Antibody Fv variants against a DUF2007 domain-containing protein

A loop glutamate, paired with an arginine from the antibody's CDR-H3, marked the modelled binding site on the target, a DUF2007 domain-containing protein from Hyphomonadaceae. Structures and outcomes alike were computed, with a predicted interface deciding each verdict in place of an assay.

Target sequence: MEEIIRTNNAVELSVIDTRLTEAGIEHVVLDGFTSGMEGSIGAIPRRVLVFSEDKAAALALIEDVLKGE

Starting Fv: VH: QVQLVQSGAEVKKPGSSVKVSCKASGYKLNRFGINWVRQAPGQGLEYLGIISMNDGKTNYNEKFKGRVTITADKSTSTAYMELSSLRSEDTAVYYCARGLMWKDGLHLTFPVWGQGTMVTVSS VL: DVVMTQSPLSLPVTLGQPASISCRSSQSLVHSELGNLLYWFQQRPGQSPRRLIYQATIRASGVPDRFSGSGSGTDFTLKISRVEAEDVGVYYCMQVIQFPPTFGQGTKLEIK

This is the structural model for those sequences.
Amino acid sequence: MEEIIRTNNAVELSVIDTRLTEAGIEHVVLDGFTSGMEGSIGAIPRRVLVFSEDKAAALALIEDVLKGE
Amino acid sequence: QVQLVQSGAEVKKPGSSVKVSCKASGYKLNRFGINWVRQAPGQGLEYLGIISMNDGKTNYNEKFKGRVTITADKSTSTAYMELSSLRSEDTAVYYCARGLMWKDGLHLTFPVWGQGTMVTVSS
Amino acid sequence: DVVMTQSPLSLPVTLGQPASISCRSSQSLVHSELGNLLYWFQQRPGQSPRRLIYQATIRASGVPDRFSGSGSGTDFTLKISRVEAEDVGVYYCMQVIQFPPTFGQGTKLEIK
């Protein structure tokens, strides 16, 4: 699976989930924690992953989010 | 749009078997699992098991191991759940739900549920 | 199996007021790569369950922003900032850290 975006913005995550789900694109959200770094960085971005064959379609669907608006 | 469509309601006698189908449809149905969950009237949700549509591997809740068999037809994107030796307490709505299999057999997301299949077991 | 305990089991709420549902697990739901593997579902009368929140905090497709999830480890909360008539139903938490997935008992939300 490949990363398409990093964000801790809950609104952005909800928009991404909605668009990928409606398009039938499987996705996974990774938490940015490492086992030894808990509590020292608290703001590590979550990562959204898709399968490699879906990456181009997923990026197109979230283009406006990627521009950081 | 991804949809899960289940077979119709069933009325069965104790000691018999029931087989419920769950057909997945949508734009792209790559690596996914079909989970089975049931709900007795007025009760909560109870997990039965899963099949990976990719490789046909199954995992069953030990409570039902020996009575439940989950199978799949990848060519039609259809999963089947068969429950044998039916008892009156098996009366429930049976749901299928799509999930993503992560490594080590974890089952993530549950974004899509079937409409449910009522199975009534009565003498 | 991981035991999931919800409270309250019955939640009468006045329209427009906030609601809060607690879910506690018998062991940690933290995954090293995926964070908290805690899900919230809504089941309206006569309908299939609908996913509201996944991974403890992420709002699912089509879920209004008045729904939010919080918590970590063994303690989790679903909040509705202003209850609407369409929110009537039963709410379930579910863990997926350990097979088999297990559900809380459900919280029946009613308008009083």

Binder residues carry H: for the heavy chain or L: for the light chain, and target residues have no prefix. Numbering is sequential along each chain and follows no antibody scheme. Each step was made from, and compared with, the best design so far, called the parent.

The glutamate was Glu26 and its partner H:Arg98. Elsewhere in the starting complex, CDR-H1 met Phe51, Glu53 and Asp54, while CDR-H3 covered the hydrophobic Met1, Val28, Leu30 and Phe51. The light chain bound around the helical Asp17 and reached Val29, Asp31 and Arg46.

Step 1. For the H:R31V and L:A60H variant, predicted affinity declined. H:Arg31 in CDR-H1 had rested against Phe51, and L:Ala60 in CDR-L2 had only grazed Ser14 and Asp17. The variant could not be placed reliably on the target. Valine may have been too short or histidine too bulky, but the pair did not separate these possibilities.

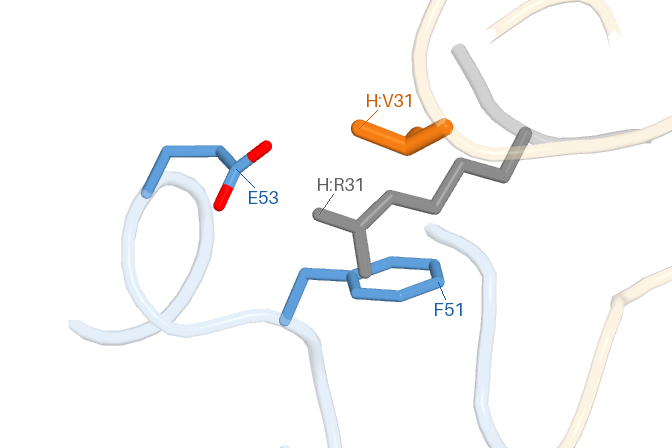
H:R31V near Phe51 and Glu53, with the old side chain in gray, the new one in orange and target residues in blue. Dashes in these pictures mark polar contacts in a single prediction; the text counts only contacts that most of the models share.

Step 2. By the calculations, H:L108V with L:S32E appeared neutral. Position 108 in CDR-H3 had no lasting contact as either residue. In CDR-L1, L:Ser32 had brushed Phe33, and the glutamate merely brushed Gly32 and Phe33. L:Gly35 gained a backbone hydrogen bond with Asp31, while H:Asn30 lost its bond to Glu53. The parent was kept.

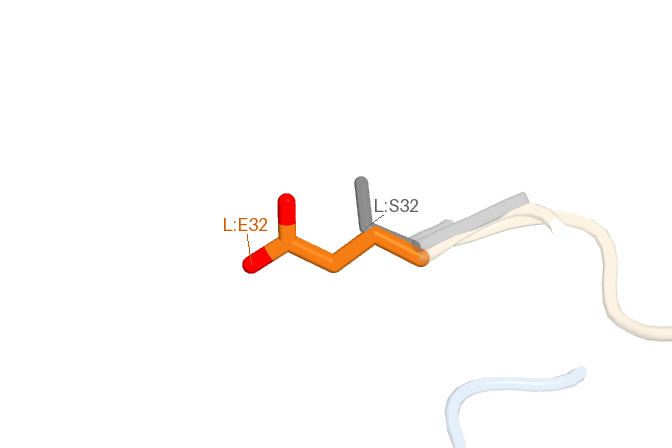
L:S32E, with no target residue near enough to draw.

Step 3. L:E33H left the modelled hold on the target looser than the parent's. L:Glu33 in CDR-L1 had bonded backbone to backbone with Asp31, and the histidine variant gave no dependable pose. That bond did not involve the side chain, so the effect may have been indirect, perhaps through the shape of the loop.

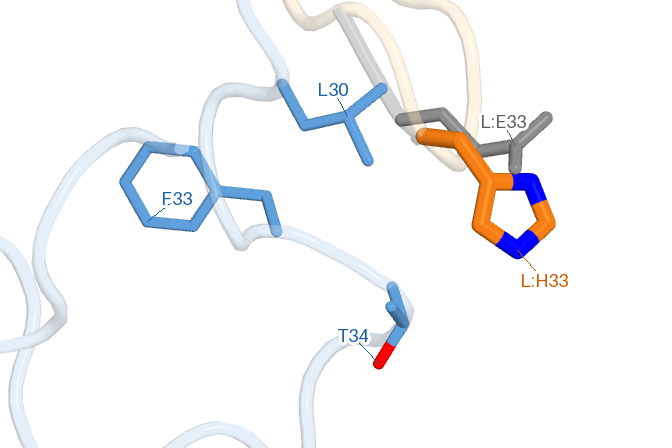
L:E33H beside Leu30, Phe33 and Thr34.

Step 4. In simulations of the complex, the H:K28Y and L:I58L variant was predicted to bind more favorably than the parent. H:Lys28 in CDR-H1 had formed a salt bridge with Asp54, whereas the tyrosine lay against Ala23, Ile25 and Ala57 and shared a backbone hydrogen bond with Ala23. In CDR-L2, L:Leu58 kept the isoleucine's contact with Val29 and added Arg46. H:Phe32 also met Glu26 and H:Arg98 met Gly24, although hydrogen bonds to Glu53 and Asp17 were lost. Broader packing may have outweighed the polar losses, but neither mutation could be credited alone. Both were carried forward.

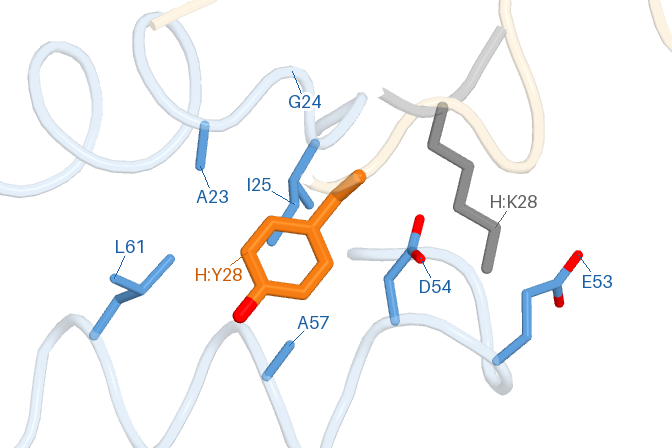
H:K28Y among Ala23, Gly24, Ile25, Asp54 and Ala57.

Step 5. With H:R31M and L:G35D, computed affinity held steady. H:Arg31 now had a salt bridge to Glu53 as well as its Phe51 contact, and methionine gave up the charge while leaning on both residues. In CDR-L1, where glycine had scarcely reached Asp31, the aspartate pressed against it and paired with Arg46. One salt bridge may have compensated for the other. Neither mutation was retained.

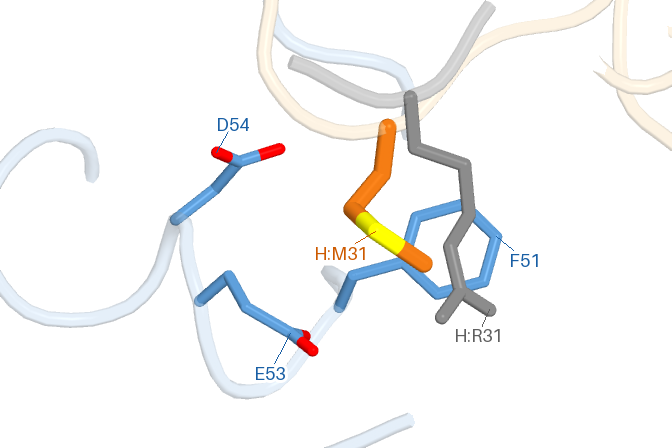
H:R31M with Phe51, Glu53 and Asp54.

Step 6. In the prediction, H:Y27W with L:L34D appeared to compromise binding severely. H:Tyr27 in CDR-H1 had only skimmed Ala23, while L:Leu34 in CDR-L1 had sat against Leu30. No trustworthy pose emerged. A carboxylate would be poorly suited to a spot beside hydrophobic Leu30 and acidic Asp31, though the larger tryptophan could also have contributed.

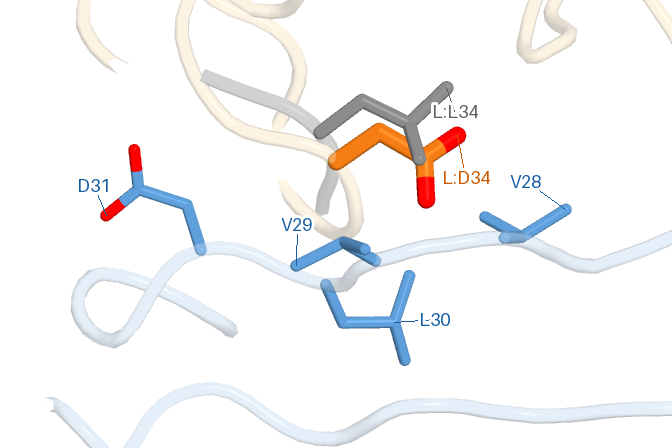
L:L34D beside Val28, Val29, Leu30 and Asp31.

Step 7. L:S32T left the predicted grip as it was. The serine's faint contact with Phe33 disappeared, and threonine found no steady partner. H:Phe32 also came away from Glu26, and L:Ser61 lost a hydrogen bond to Thr18, without evident cost. As in step 2, this CDR-L1 position looked peripheral, and the parent stayed.

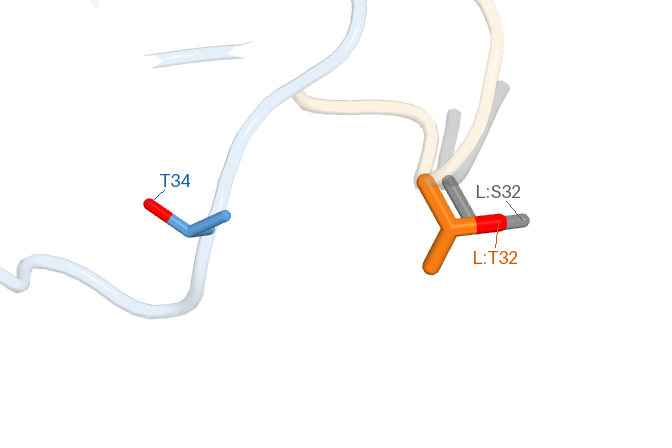
L:S32T near Thr34.

Step 8. In the modelled complex, the H:F32Y and H:P111D variant was expected to bind far less favorably than the parent. H:Phe32 in CDR-H1 had lain against Glu26, and H:Pro111 in CDR-H3 against Thr21. The variant's placement was too uncertain to read. Aspartate would remove proline's backbone restraint and bring negative charge toward an acidic surface, while the tyrosine hydroxyl would need extra room. Either could have been responsible.

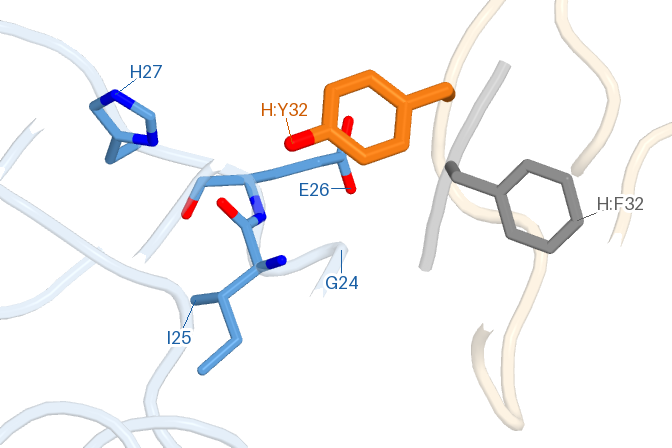
H:F32Y with Gly24, Ile25, Glu26 and His27.

Step 9. For H:L29S together with H:T109N, predicted affinity improved. Neither original residue had made steady contact. H:Ser29 in CDR-H1 now hydrogen-bonded to Asp54, and H:Asn109 in CDR-H3 to the backbone of His27. H:Tyr28 additionally settled against Asp54, while H:Arg98 let go of Gly24. Small neutral donors plausibly suited these polar groups, although the share due to each mutation was unknown. This variant became the parent.

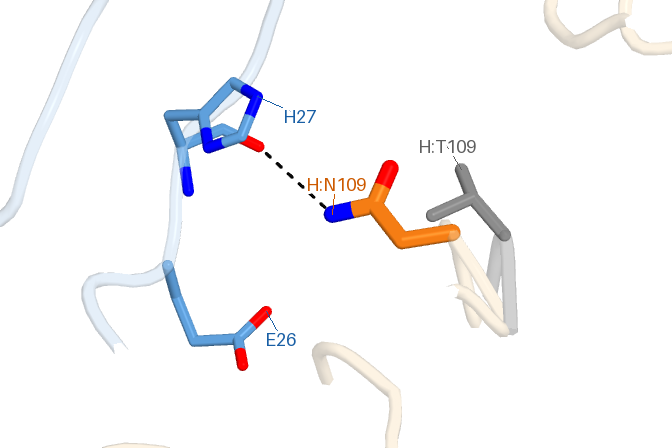
H:T109N beside Glu26 and His27.

Step 10. As computed, L:L34R with L:R59K appeared to weaken binding greatly. In this parent, L:Leu34 lightly touched the stretch from Val28 to Asp31, and L:Arg59 in CDR-L2 just reached Asp17. The variant yielded no reliable arrangement. Both charges at L:34 had now accompanied large losses, suggesting a preference for a nonpolar residue, though each had come with another mutation.

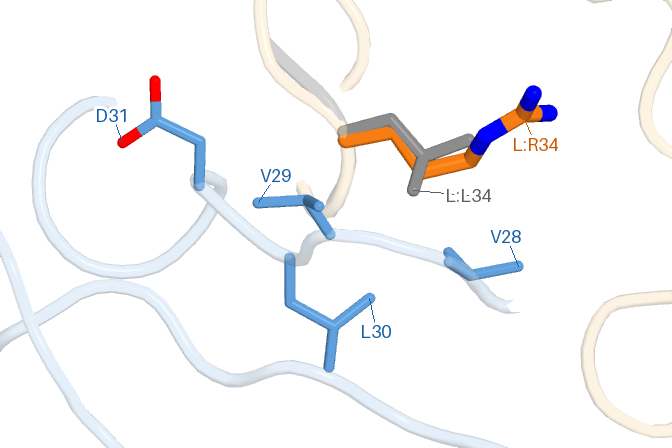
L:L34R laid onto the parent's pose, with Val28, Val29, Leu30 and Asp31.

Step 11. H:R98Q made the modelled hold tighter than the parent's. The CDR-H3 arginine had rested on Glu26 and formed a salt bridge with it. Glutamine kept the packing and substituted a hydrogen bond. This gain belonged to a single mutation, yet the contacts did not fully explain it. A shorter, neutral side chain may have fitted more easily or cost less to remove from water. It was carried forward.

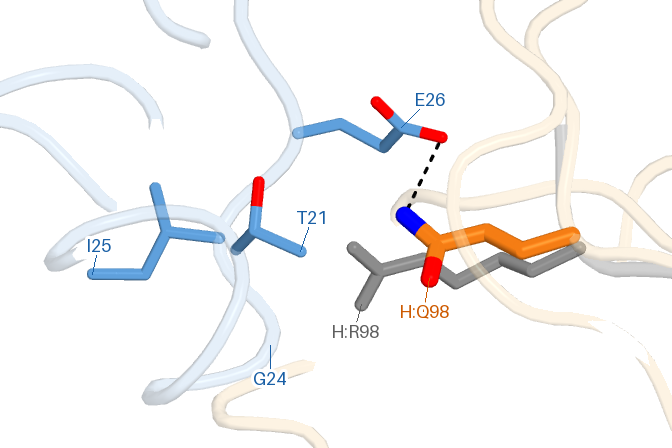
H:R98Q with Thr21, Gly24, Ile25 and Glu26.

Step 12. In simulations, the H:L100P variant was predicted to bind less favorably than the parent. The CDR-H3 leucine had covered Phe51, whereas proline sat against Glu26. The backbone of H:Met101 gained a hydrogen bond to Glu26, but H:Gln98 lost its own, H:Tyr28 lost a backbone bond with Gly24, and H:Arg31 switched from Glu53 to Asp54. The cost probably combined lost hydrophobic contact with this wider rearrangement.

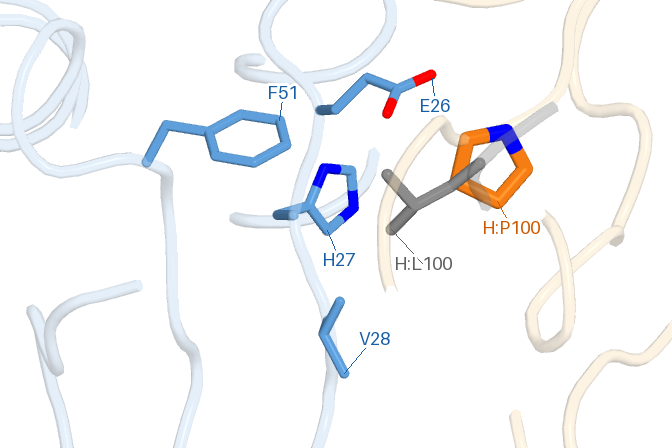
H:L100P near Glu26, His27, Val28 and Phe51.

Step 13. For the H:R31T variant, expected affinity fell. Arginine had lain along Phe51 and Glu53 and formed a salt bridge with the latter, while threonine retained only Phe51. Methionine had touched both in step 5 with no net loss, so reaching Glu53 may have mattered more than charge, although that step included a second mutation.

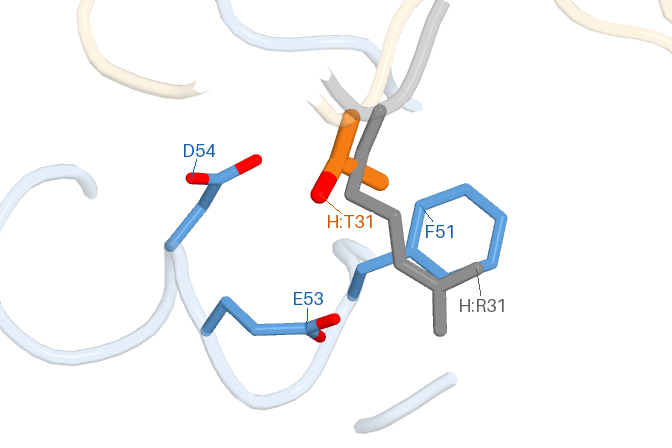
H:R31T with Phe51, Glu53 and Asp54.

Step 14. By the calculations, H:R31F with H:N109R appeared to impair predicted binding sharply. Phenylalanine still touched Phe51 and Glu53 but could not form the salt bridge. H:Asn109 had hydrogen-bonded to Glu26 and the His27 backbone. Arginine pressed on both residues, pairing with Glu26 and bonding to His27. Meanwhile H:Pro111 left Thr21 and L:Leu34 left Leu30, so the bulky replacements may have unseated other parts of the interface.

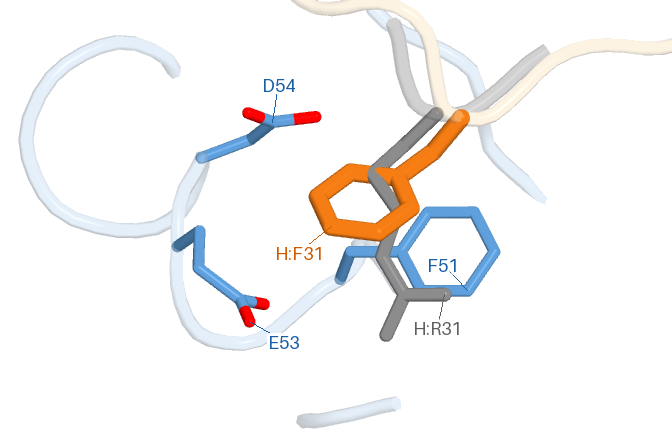
H:R31F with Phe51, Glu53 and Asp54.

Step 15. H:G26V and L:Q55M left the predicted hold much looser. Position 26 in CDR-H1 was marginal to the interface before and after. L:Gln55 in CDR-L2 had hydrogen-bonded to the Val29 backbone, and methionine, lacking the amide, made no stable contact. H:Tyr28 also lost Gly24 and Asp54, and L:Leu34 lost Leu30. The missing amide was a likely cause, but valine could also have distorted a loop that relied on glycine's flexibility.

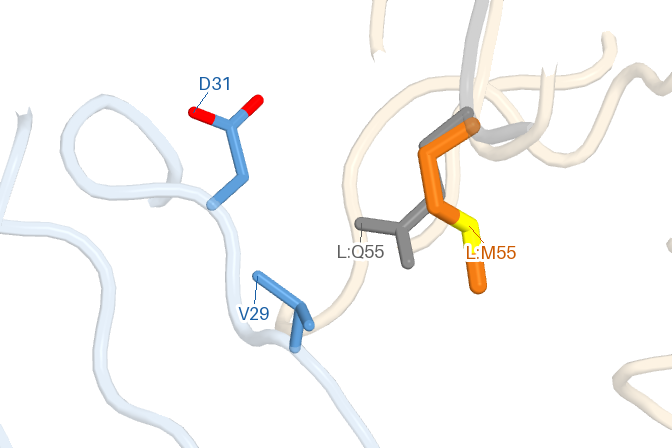
L:Q55M beside Val29 and Asp31.

Step 16. In the simulated complex, the H:Y28T variant was expected to bind about as favorably as the parent. Tyrosine had made backbone bonds with Ala23 and Gly24 and nestled against Ile25, Asp54 and Ala57, while threonine only grazed Ala23 and Ile25. Elsewhere H:Gln1 gained Glu22 and L:Leu58 lost Arg46. The contacts did not explain this tolerance, which cautioned against attributing step 4 to the aromatic ring. Tyrosine stayed in the parent.

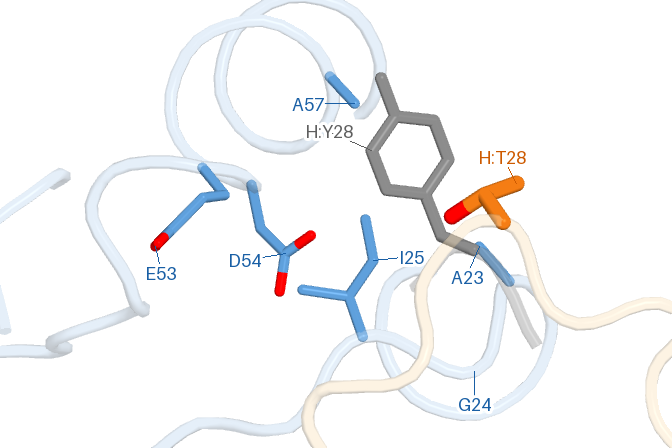
H:Y28T among Ala23, Gly24, Ile25, Asp54 and Ala57.

Step 17. With H:N109R and L:S61L, computed affinity declined. Arginine went beyond the asparagine's hydrogen bonds, forming salt bridges with Asp17 and Glu26 and bonding to Thr21 and His27. In CDR-L2, leucine kept the serine's contact with Thr18 but lost its backbone bond to Asp17. H:Gln98 also ceased to pack against Glu26. As in step 14, richer contacts at H:109 did not yield a better design, though the arginine was never tested alone.

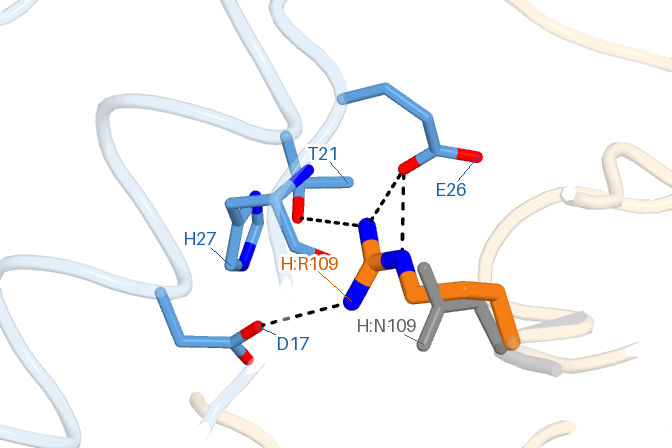
H:N109R with Asp17, Thr21, Glu26 and His27.

Step 18. In the prediction, H:R31N with H:W102F appeared to compromise binding. Asparagine kept Phe51 but lost all contact with Glu53. In CDR-H3, phenylalanine preserved the tryptophan's contacts with Met1 and Val28 and added Leu30 and Leu49. The resemblance to step 13 pointed toward the shortened residue at H:31, without excluding a cost from the smaller ring.

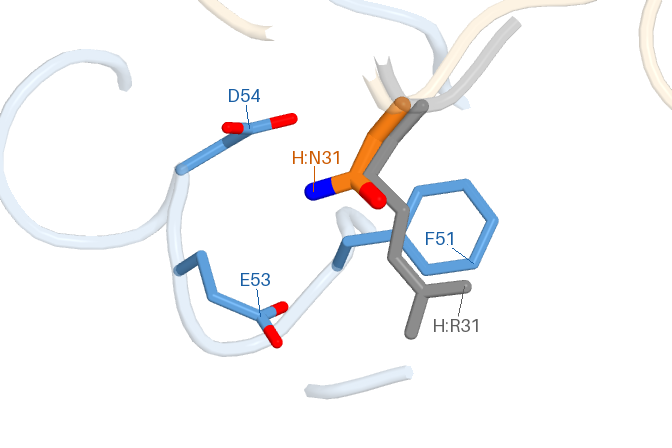
H:R31N with Phe51, Glu53 and Asp54.

The best design overall came from step 11 and carried H:K28Y, H:L29S, H:R98Q, H:T109N and L:I58L. It was predicted to bind far better than the start, with moderate confidence in the modelled interface.

Final Fv: VH: QVQLVQSGAEVKKPGSSVKVSCKASGYYSNRFGINWVRQAPGQGLEYLGIISMNDGKTNYNEKFKGRVTITADKSTSTAYMELSSLRSEDTAVYYCAQGLMWKDGLHLNFPVWGQGTMVTVSS VL: DVVMTQSPLSLPVTLGQPASISCRSSQSLVHSELGNLLYWFQQRPGQSPRRLIYQATLRASGVPDRFSGSGSGTDFTLKISRVEAEDVGVYYCMQVIQFPPTFGQGTKLEIK

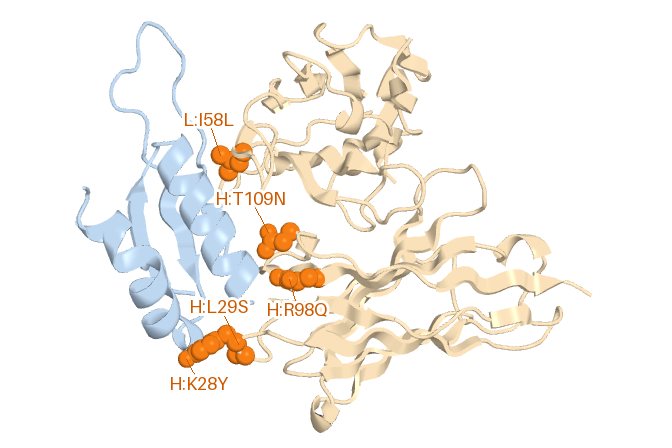
The whole final complex, with the target in pale blue, the binder in pale orange and side chains that differ from the start as orange spheres.

Against this acidic site, the predictions favored neutral hydrogen-bonding side chains around Glu26 and His27, namely glutamine at H:98 and asparagine at H:109, along with serine at H:29 for Asp54. Only the glutamine's benefit was isolated. At H:31 they favored a long, flexible side chain spanning Phe51 and Glu53. Nonpolar contact came from H:Leu100 on Phe51, H:Trp102 on Met1 and Val28, H:Phe32 on Glu26, H:Pro111 on Thr21, L:Leu34 on Leu30 and L:Leu58 on Val29. The preferred light chain also bonded to the target's backbone through L:Glu33, L:Gly35 and L:Gln55, and held Asp17 through L:Arg51 and L:Ser61. L:32 tolerated both replacements tried, and H:28 accepted threonine in place of tyrosine.

The predictions argued against a short side chain at H:31, proline at H:100 and histidine at L:33. On the weaker evidence of paired mutations, they also disfavored charge at L:34, aspartate at H:111, arginine at H:109 and removal of the amide at L:55. Despite the target's many carboxylates, they favored well-placed neutral donors and preserved hydrophobic packing over extra salt bridges.